# Substitutions in an antibody against a MORN motif protein

A lone arginine stands out among the many glutamates of this binding site, which belongs to a MORN motif-containing protein from an Acidobacteriota bacterium.

Target: MAVLTEEMIINNQYTGDGEYTWVTGKKYEGPWVNGLQDGEGKETEPEGHVYEGGFVEGERIGSYKKTFVNGVICEAVINEVGAAPINCVYSNIPENLQHLFNADGTLK

Starting antibody Fv: VH: EVQLQQSGAELARPGASVKLSCKASGYTLTIGYIQWVKQRPGQGLEWIGAILPSTGRPRYIQNFKGKATLTADKSSSTAYMQLSSLASEDSAVYYCARFVEPLKNLPTDYWGQGTSVTVSS VL: DIVMTQSPASLSMAIGEKVTIRCITSTDVEHGVNWYQQKPGEPPKLLISEGTILAPGVPSRFSSSGYGTDFVFTIENMLSEDVADYYCLQKQFSPRTFGGGTKLEIK

Predicted starting complex, target first:
Amino acid sequence: MAVLTEEMIINNQYTGDGEYTWVTGKKYEGPWVNGLQDGEGKETEPEGHVYEGGFVEGERIGSYKKTFVNGVICEAVINEVGAAPINCVYSNIPENLQHLFNADGTLK
Amino acid sequence: EVQLQQSGAELARPGASVKLSCKASGYTLTIGYIQWVKQRPGQGLEWIGAILPSTGRPRYIQNFKGKATLTADKSSSTAYMQLSSLASEDSAVYYCARFVEPLKNLPTDYWGQGTSVTVSS
Amino acid sequence: DIVMTQSPASLSMAIGEKVTIRCITSTDVEHGVNWYQQKPGEPPKLLISEGTILAPGVPSRFSSSGYGTDFVFTIENMLSEDVADYYCLQKQFSPRTFGGGTKLEIK
Repeated sequence: MAVLTEEMIINNQYTGDGEYTWVTGKKYEGPWVNGLQDGEGKETEPEGHVYEGGFVEGERIGSYKKTFVNGVICEAVINEVGAAPINCVYSNIPENLQHLFNADGTLK
Repeated sequence: EVQLQQSGAELARPGASVKLSCKASGYTLTIGYIQWVKQRPGQGLEWIGAILPSTGRPRYIQNFKGKATLTADKSSSTAYMQLSSLASEDSAVYYCARFVEPLKNLPTDYWGQGTSVTVSS
Repeated sequence: DIVMTQSPASLSMAIGEKVTIRCITSTDVEHGVNWYQQKPGEPPKLLISEGTILAPGVPSRFSSSGYGTDFVFTIENMLSEDVADYYCLQKQFSPRTFGGGTKLEIK
């Protein structure tokens, strides 16, 4: 997977697979179309949280999985490009946090 | 240097429409959304919507669906917002902006100077 | 839509004091909060991008912190030039939403 530069993304409007790390420390790995994230990709936050899901025109869309650094997993759906997730279901919950969740994984 | 130049002040009657423009200049204008923001006198900032010039695809907050229409002309690097069925609550300053992704070394936003719209009663 | 609850709505501070402004989001927006300053007759000016990144030319007495739903903006050692309105914006999701604003004045 190519390690992208700002020039490749902005000036050349890169299309293909690639990885880029922003000044915030956030990293994206996956497909790009015309310099925007587009397709099934992976975002890693600087503290280690990982988002895996679909992108269109630089925005999140569809079913996704977010893995928190403590190991908790959230699975959810984004029904409109860029919208907030819905139907969040949590799993892999540490024993000391299980009292915050219903048996089906939704927050109480 | 990226600049957003907005069209001049508008004076309109109730029920009319106005079309505001936002012309972008500088390198890198083909990537990213142009945002539109409303501010009534003495009030806070209100996000209206955004448009991706490369696809022409707009997005709106619910309160502005049917009120605002966003378009873009990629060849002229100009975004437009039409406000329809004008009423007194539409009197405001309207900004266009580009919220820059922190892809650059020194990320910053670019804001137009604002366009004042006054709807006479 | 994601509601941004910004507090306080107004604040009077003496020169040299610490200013604290808070934004609470109605849903997890990760790091996706920006902070803006606006002076009368001017467009908003970006101060801090996505948590902690200062915009060019912004002094280090400005800072912010937060993740998820709770965000704090700070001015150390207030100066007279800091008199302005301040806004948070969540930009993680569409539609994007501003906080209600904080009017900062000299006591």

All structures and binding effects here come from computation, and none has been measured. Binder residues are labelled VH or VL and numbered sequentially along each chain; unlabelled residues are the target's. The parent is the best design so far.

## Round 1: VH Tyr33 to Trp, VL Phe93 to Leu

Problem: VH Tyr33 (CDR-H1) hydrogen-bonds to the Glu57 backbone and rests against Glu59. VL Phe93 (CDR-L3) lies on the Ala83–Ala84–Pro85 loop. What do these substitutions do?

Solution: Computed binding goes down. VH Trp33 keeps the hydrogen bond but leaves Glu59, and VL Leu93 trades the loop for Arg60. A flat ring may cover that loop better.

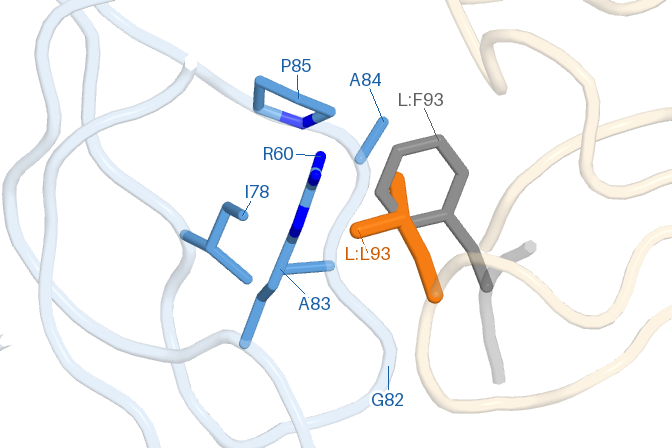
VL Phe93 to Leu near Arg60 and Ala83–Pro85, with the old side chain gray, the new orange and the target blue. Throughout, dashed lines are the polar contacts of just the one model drawn; only those that persist from model to model count as bonds in the text.

## Round 2: VH Tyr33 to Leu, VH Thr55 to Asp

Problem: VH Tyr33 contacts Glu57 and Glu59, while VH Thr55 (CDR-H2) leans on Glu57. How does this pair fare?

Solution: It is level with the parent by the score. VH Leu33 loses its contacts and VH Asp55 puts negative charge beside Glu57, so the contacts leave the tolerance unexplained.

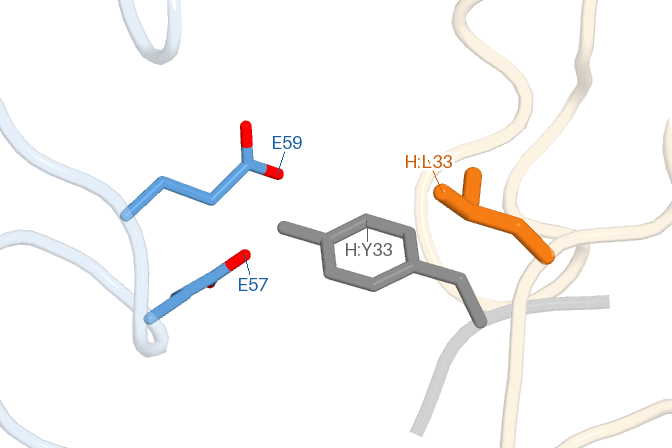
VH Tyr33 to Leu, with Glu57 and Glu59.

## Round 3: VH Lys104 to Arg, VL His31 to Arg

Problem: VH Lys104 (CDR-H3) grazes Glu6 and Val23, and VL His31 (CDR-L1) hydrogen-bonds to Glu47. What do arginines change?

Solution: Computed binding holds steady. VH Arg104 stays peripheral. VL Arg31 touches Pro46 and forms a salt bridge with Glu47, perhaps merely exchanging one adequate polar contact for another.

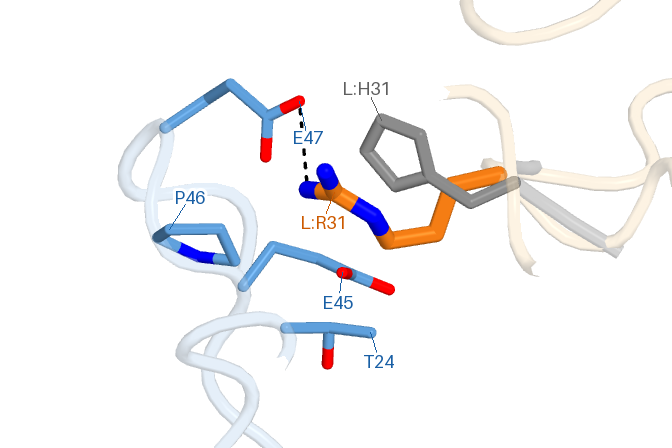
VL His31 to Arg, with Glu45, Pro46 and Glu47.

## Round 4: VH Tyr27 to Val, Ile31 to Arg, Leu52 to Ala; VL Glu30 to Met

Problem: In CDR-H1, VH Tyr27 has no lasting contact and VH Ile31 meets Ile10 and Gln13. VH Leu52 (CDR-H2) covers Leu36 and Glu57. VL Glu30 (CDR-L1) pairs with Arg60 and Lys66, close to Glu45. What follows?

Solution: The variant is far inferior by the score, with no reliable pose. Lost hydrophobic packing and lost salt bridges are both plausible causes.

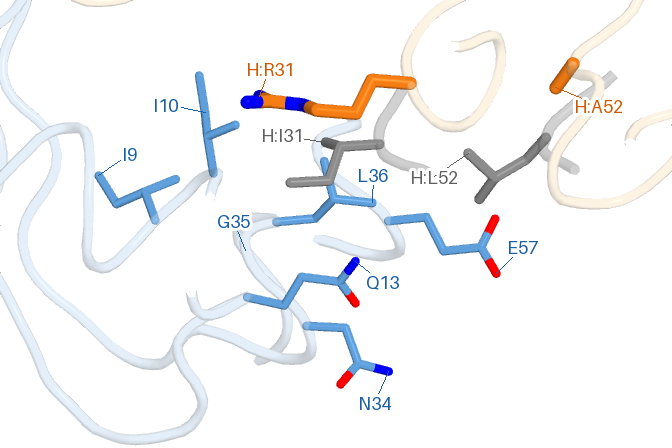
VH Ile31 to Arg and Leu52 to Ala, with Ile10, Gln13, Leu36 and Glu57.

## Round 5: VH Thr55 to Ser, Lys104 to Arg, Asn105 to Lys; VL His31 to Arg

Problem: VH Thr55 touches Glu57, VH Lys104 and Asn105 (CDR-H3) skim Glu6, and VL His31 engages Glu47. How does the score respond?

Solution: It hardly moves. VH Ser55 hydrogen-bonds to Glu57, while VH Arg104 and VL Arg31 pair with Glu6 and Glu47. Such ion pairs may barely repay the cost of displacing water.

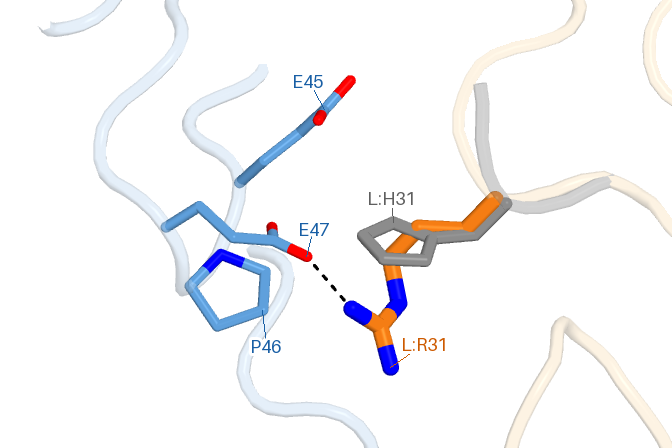
VL His31 to Arg beside Glu45, Pro46 and Glu47.

## Round 6: VL Phe93 to Val, VL Arg96 to Pro

Problem: In CDR-L3, VL Phe93 covers Ala83–Pro85 and VL Arg96 brushes Glu59. What is predicted?

Solution: The pair is predicted to destabilize the complex severely, and no dependable pose emerges. Valine may be too short, or proline may distort CDR-L3.

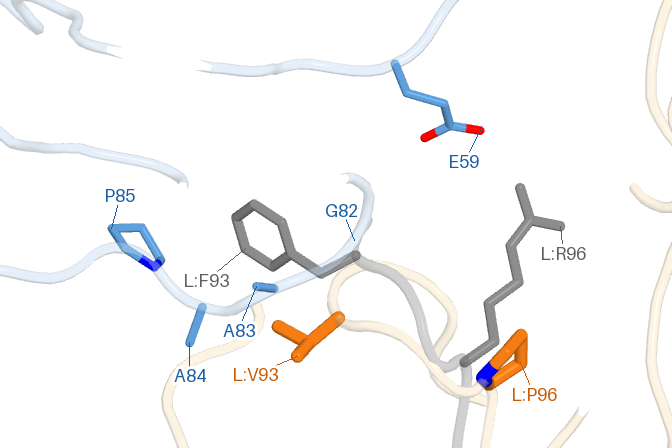
VL Phe93 to Val and Arg96 to Pro, with Glu59 and Gly82–Pro85.

## Round 7: VH Arg57 to Tyr, VL Phe93 to Tyr

Problem: VH Arg57 (CDR-H2) forms a salt bridge with Glu57, and VL Phe93 lies on Ala83–Pro85. What do tyrosines do here?

Solution: Computed binding is essentially unchanged. VH Tyr57 gives up the salt bridge, while VL Tyr93 keeps the loop and adds a hydrogen bond to Arg60. The effects may cancel.

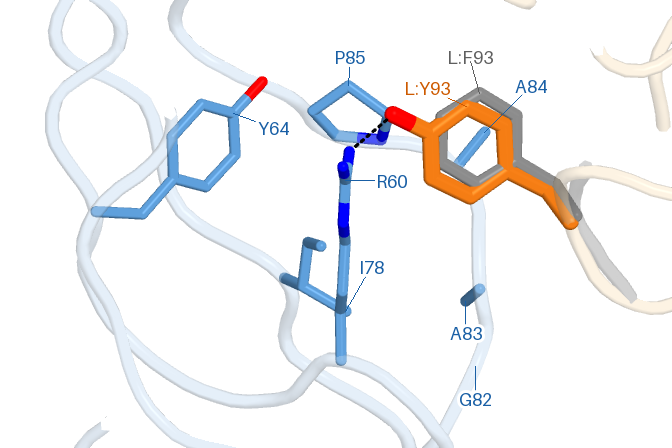
VL Phe93 to Tyr, with Arg60 and Ala83–Pro85.

## Round 8: VH Tyr33 to Arg, VL Phe93 to Tyr

Problem: VH Tyr33 touches Glu59 and the Glu57 backbone, and VL Phe93 covers Ala83–Pro85. How does this combination compare?

Solution: It is superior by the score, and both substitutions carry forward. VH Arg33 retains the backbone bond and adds a salt bridge to Glu59, while VL Tyr93 again reaches Arg60. Each adds polar bonding while preserving packing, though neither is tested alone.

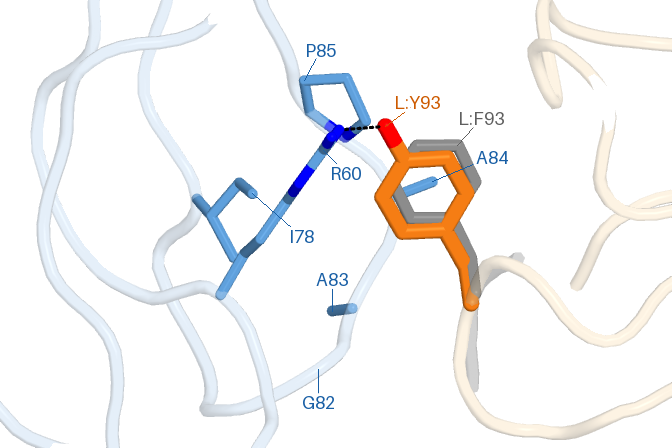
VL Phe93 to Tyr among Arg60, Ile78 and Gly82–Pro85.

## Round 9: VH Ile31 to Asn, Arg33 to His, Asn105 to Arg; VL His31 to Arg

Problem: VH Ile31 meets Ile10 and Gln13, VH Arg33 holds Glu57 and Glu59, VH Asn105 grazes Glu6, and VL His31 engages Glu47. What is the net effect?

Solution: The variant ties with the parent by the score. CDR-H1 contacts fade, possibly offset by salt bridges from VH Arg105 to Glu6 and from VL Arg31 to Glu45 and Glu47.

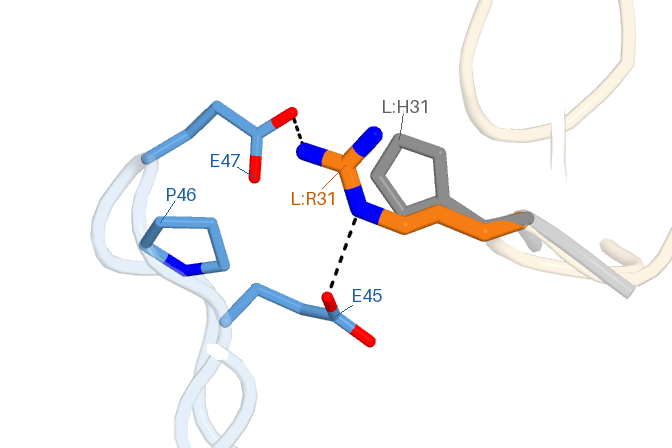
VL His31 to Arg near Glu45–Glu47.

## Round 10: VH Ser54 to Leu, Leu103 to Ile; VL Gln92 to Leu, Ser94 to Leu

Problem: VH Ser54 (CDR-H2) is unengaged, and VH Leu103 (CDR-H3) touches Glu6, Ile10 and Tyr20. In CDR-L3, VL Gln92 skims Arg60 and VL Ser94 bonds backbone to backbone with Gly82. Which way does computed binding move?

Solution: It goes up, making this the new parent. VH Leu54 settles on Asn34, VL Leu92 on Arg60, and VL Leu94 on Glu59 and Gly82, with the backbone bond intact. VH Ile103 keeps only Glu6, and VH Arg59 switches its salt bridge from Glu59 to Glu80. Added packing probably helps, since even charged residues offer hydrocarbon stems, but the credit is shared.

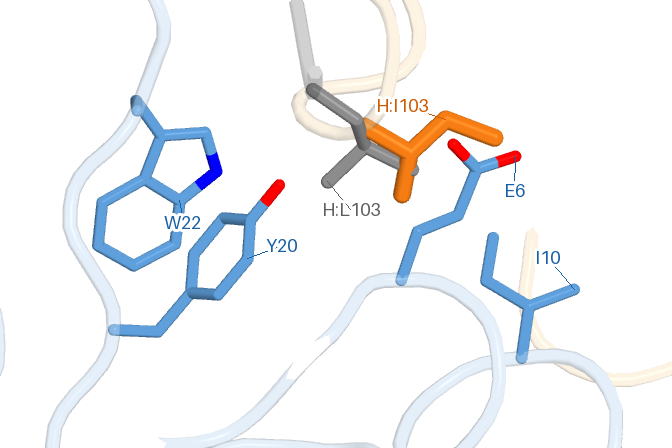
VH Leu103 to Ile, with Glu6, Ile10, Tyr20 and Trp22.

## Round 11: VH Leu54 to Thr, VL Tyr93 to Asp

Problem: VH Leu54 rests on Asn34, and VL Tyr93 spans Arg60 and Ala83–Pro85. What happens with smaller polar residues?

Solution: Computed binding falls sharply. VH Thr54 loses contact, VL Asp93 leaves the loop and sits near Glu59, and VH Arg59 releases Glu80 and Val81. Lost packing and charge repulsion likely combine.

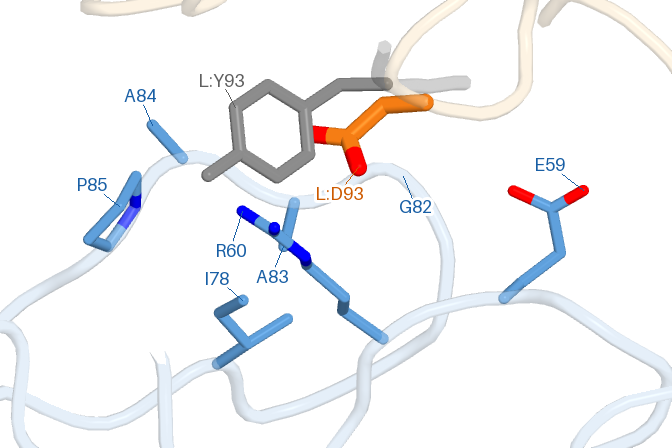
VL Tyr93 to Asp, with Glu59, Arg60 and Ala83–Pro85.

## Round 12: VH Pro102 to Val; VL Asp28 to Ser, Glu30 to Asp, His31 to Asn

Problem: The VH Pro102 backbone (CDR-H3) bonds to Trp22. In CDR-L1, VL Asp28 pairs with Lys66, VL Glu30 with Arg60 and Lys66, and VL His31 with Glu47. What results?

Solution: The score is about the same. VL Ser28 lets go, but VL Asp30 keeps both salt bridges, VL Asn31 bonds to Glu47, and VH Val102 lies against Trp22. The essential chemistry seems preserved.

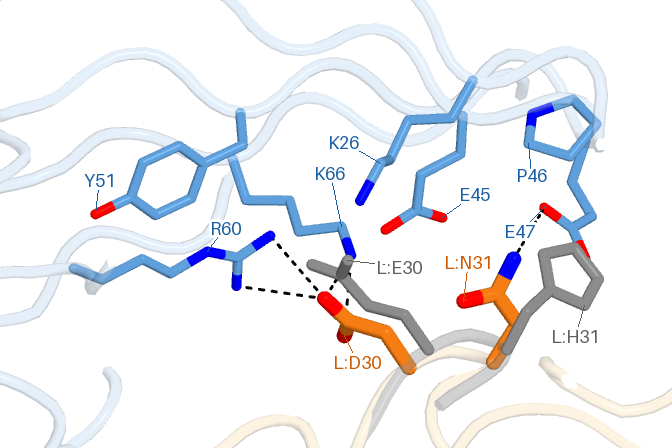
VL Glu30 to Asp and His31 to Asn, with Glu45, Glu47, Arg60 and Lys66.

## Round 13: VH Arg33 to Ser, VL Glu30 to Lys

Problem: VH Arg33 holds Glu57 and Glu59. VL Glu30 pairs with Arg60 and Lys66 but lies near Glu43 and Glu45. How do these charge changes play out?

Solution: They are predicted to destabilize the complex greatly, leaving the pose uncertain. VL Lys30 would probably repel Arg60 and Lys66, and VH Ser33 cannot form a salt bridge.

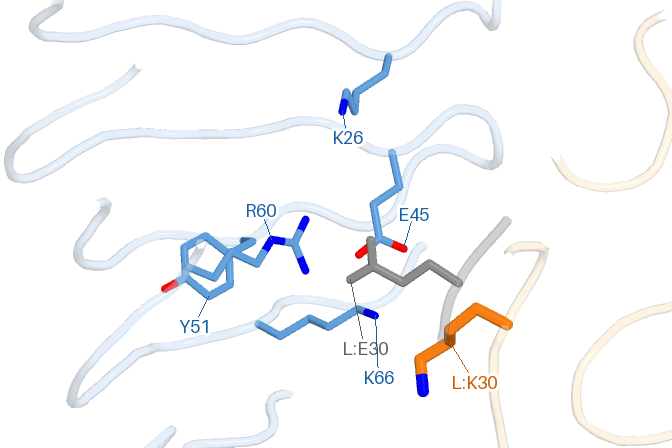
VL Glu30 to Lys, with Glu45, Arg60 and Lys66.

## Round 14: VH Ile31 to Asn, Ile103 to Leu, Lys104 to Arg; VL His31 to Arg

Problem: VH Ile31 touches Ile10 and Leu36, VH Ile103 and Lys104 lie by Glu6, and VL His31 engages Glu47. Does the score shift?

Solution: Not appreciably. VH Asn31 bonds to the Asn34 backbone, VH Leu103 nestles among Ile9, Ile10, Tyr20 and Trp22, and VL Arg31 pairs with Glu47. These positions appear tolerant, and extra contacts need not raise computed binding.

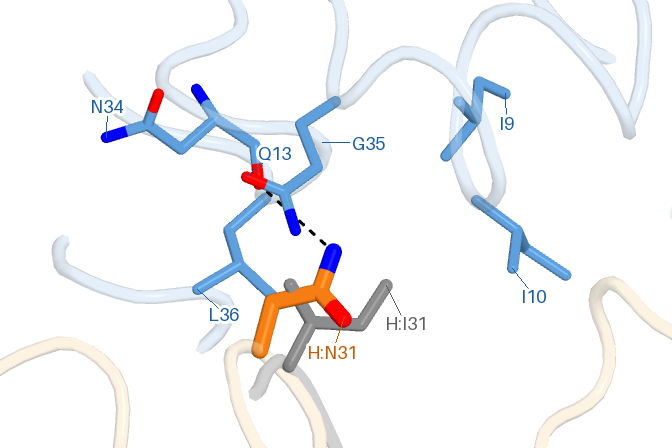
VH Ile31 to Asn, with Ile10, Asn34 and Leu36.

## Round 15: VL Leu92 to His, VL Arg96 to Pro

Problem: VL Leu92 leans on Arg60, and VL Arg96 now forms a salt bridge with Glu59. How does the variant rank?

Solution: It is inferior by the score. VL His92 hydrogen-bonds to Arg60, but VL Tyr93 loses its own bond there and VL Pro96 abandons Glu59. Proline is suspect, as in round 6, though never isolated.

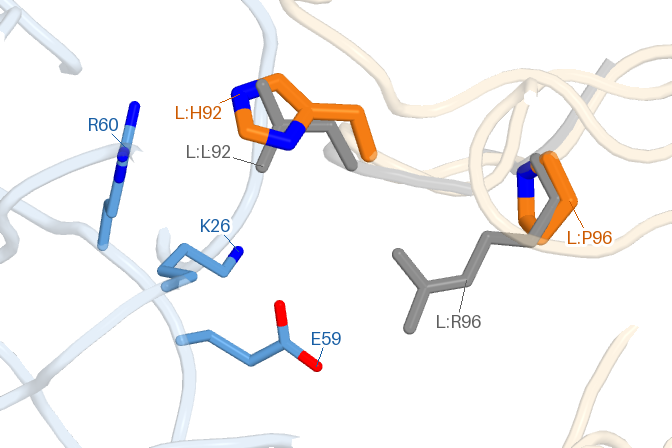
VL Leu92 to His and Arg96 to Pro, with Glu59 and Arg60.

## Round 16: VH Arg33 to Asn, VL Glu30 to Gln

Problem: VH Arg33 pairs with Glu59, and VL Glu30 with Arg60 and Lys66. What do neutral amides do?

Solution: Computed binding drops. VH Asn33 makes no lasting contact, and VL Gln30 hydrogen-bonds to Glu45 and Arg60, apparently an incomplete replacement for salt bridges. Either substitution may contribute.

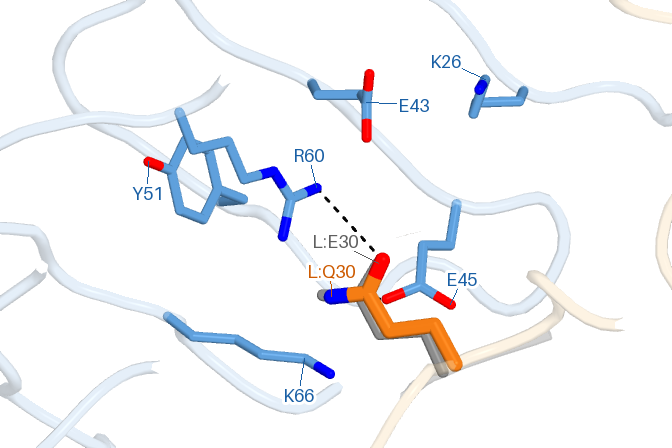
VL Glu30 to Gln, with Glu43, Glu45, Arg60 and Lys66.

## Round 17: VH Arg33 to His, Pro102 to Gly; VL Ala55 to Leu, Leu94 to Thr

Problem: VH Arg33 holds Glu57 and Glu59, VH Pro102 bonds to Trp22, VL Ala55 (CDR-L2) is unengaged, and VL Leu94 touches Glu59 and Gly82. What is the outcome?

Solution: The score matches the parent's closely. VH His33 only grazes Glu59, but VL Thr94 and VH Arg59 engage it, perhaps compensating. VH Gly102 bonds to the Val23 backbone, and VL Leu55 stays unengaged.

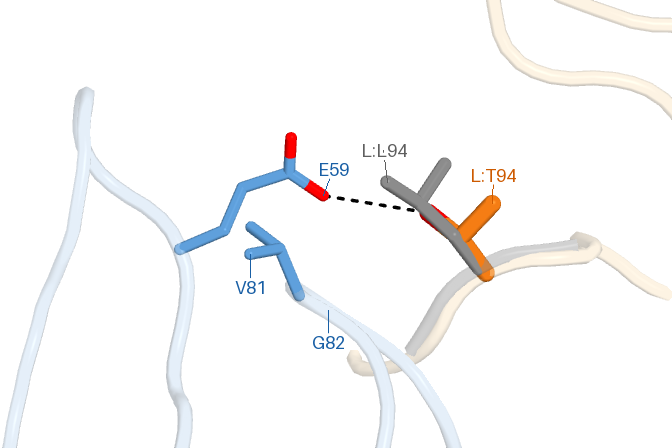
VL Leu94 to Thr, with Glu59, Val81 and Gly82.

## The final design

The round 10 design is the best overall, superior to the start by the score and with a confidently predicted interface. It carries VH Arg33, Leu54 and Ile103, and VL Leu92, Tyr93 and Leu94.

Final sequence: VH: EVQLQQSGAELARPGASVKLSCKASGYTLTIGRIQWVKQRPGQGLEWIGAILPLTGRPRYIQNFKGKATLTADKSSSTAYMQLSSLASEDSAVYYCARFVEPIKNLPTDYWGQGTSVTVSS VL: DIVMTQSPASLSMAIGEKVTIRCITSTDVEHGVNWYQQKPGEPPKLLISEGTILAPGVPSRFSSSGYGTDFVFTIENMLSEDVADYYCLQKLYLPRTFGGGTKLEIK

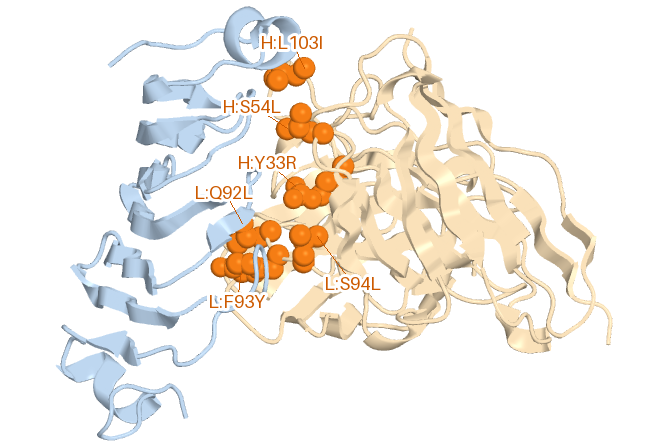
The final complex, with the target pale blue, the binder pale orange and side chains that differ from the start as orange spheres.

## What the target wants

The predictions favor an aromatic ring at VL 93 over Ala83–Pro85, with tyrosine also reaching Arg60, and an acid at VL 30 facing Arg60 and Lys66. They favor arginines at VH 33 and VL 96 around Glu59, although histidine at VH 33 is tolerated when other contacts are gained. Leucines at VH 54, VL 92 and VL 94 supply packing as a group, and VH Leu52 covers Leu36.

Extra positive charge at VL 31, VH 104 or VH 105 brings no clear predicted gain. With the caution that every substitution is tested alongside others, the predictions argue against small or nonaromatic residues at VL 93, proline at VL 96, and neutralizing or reversing the charge at VL 30.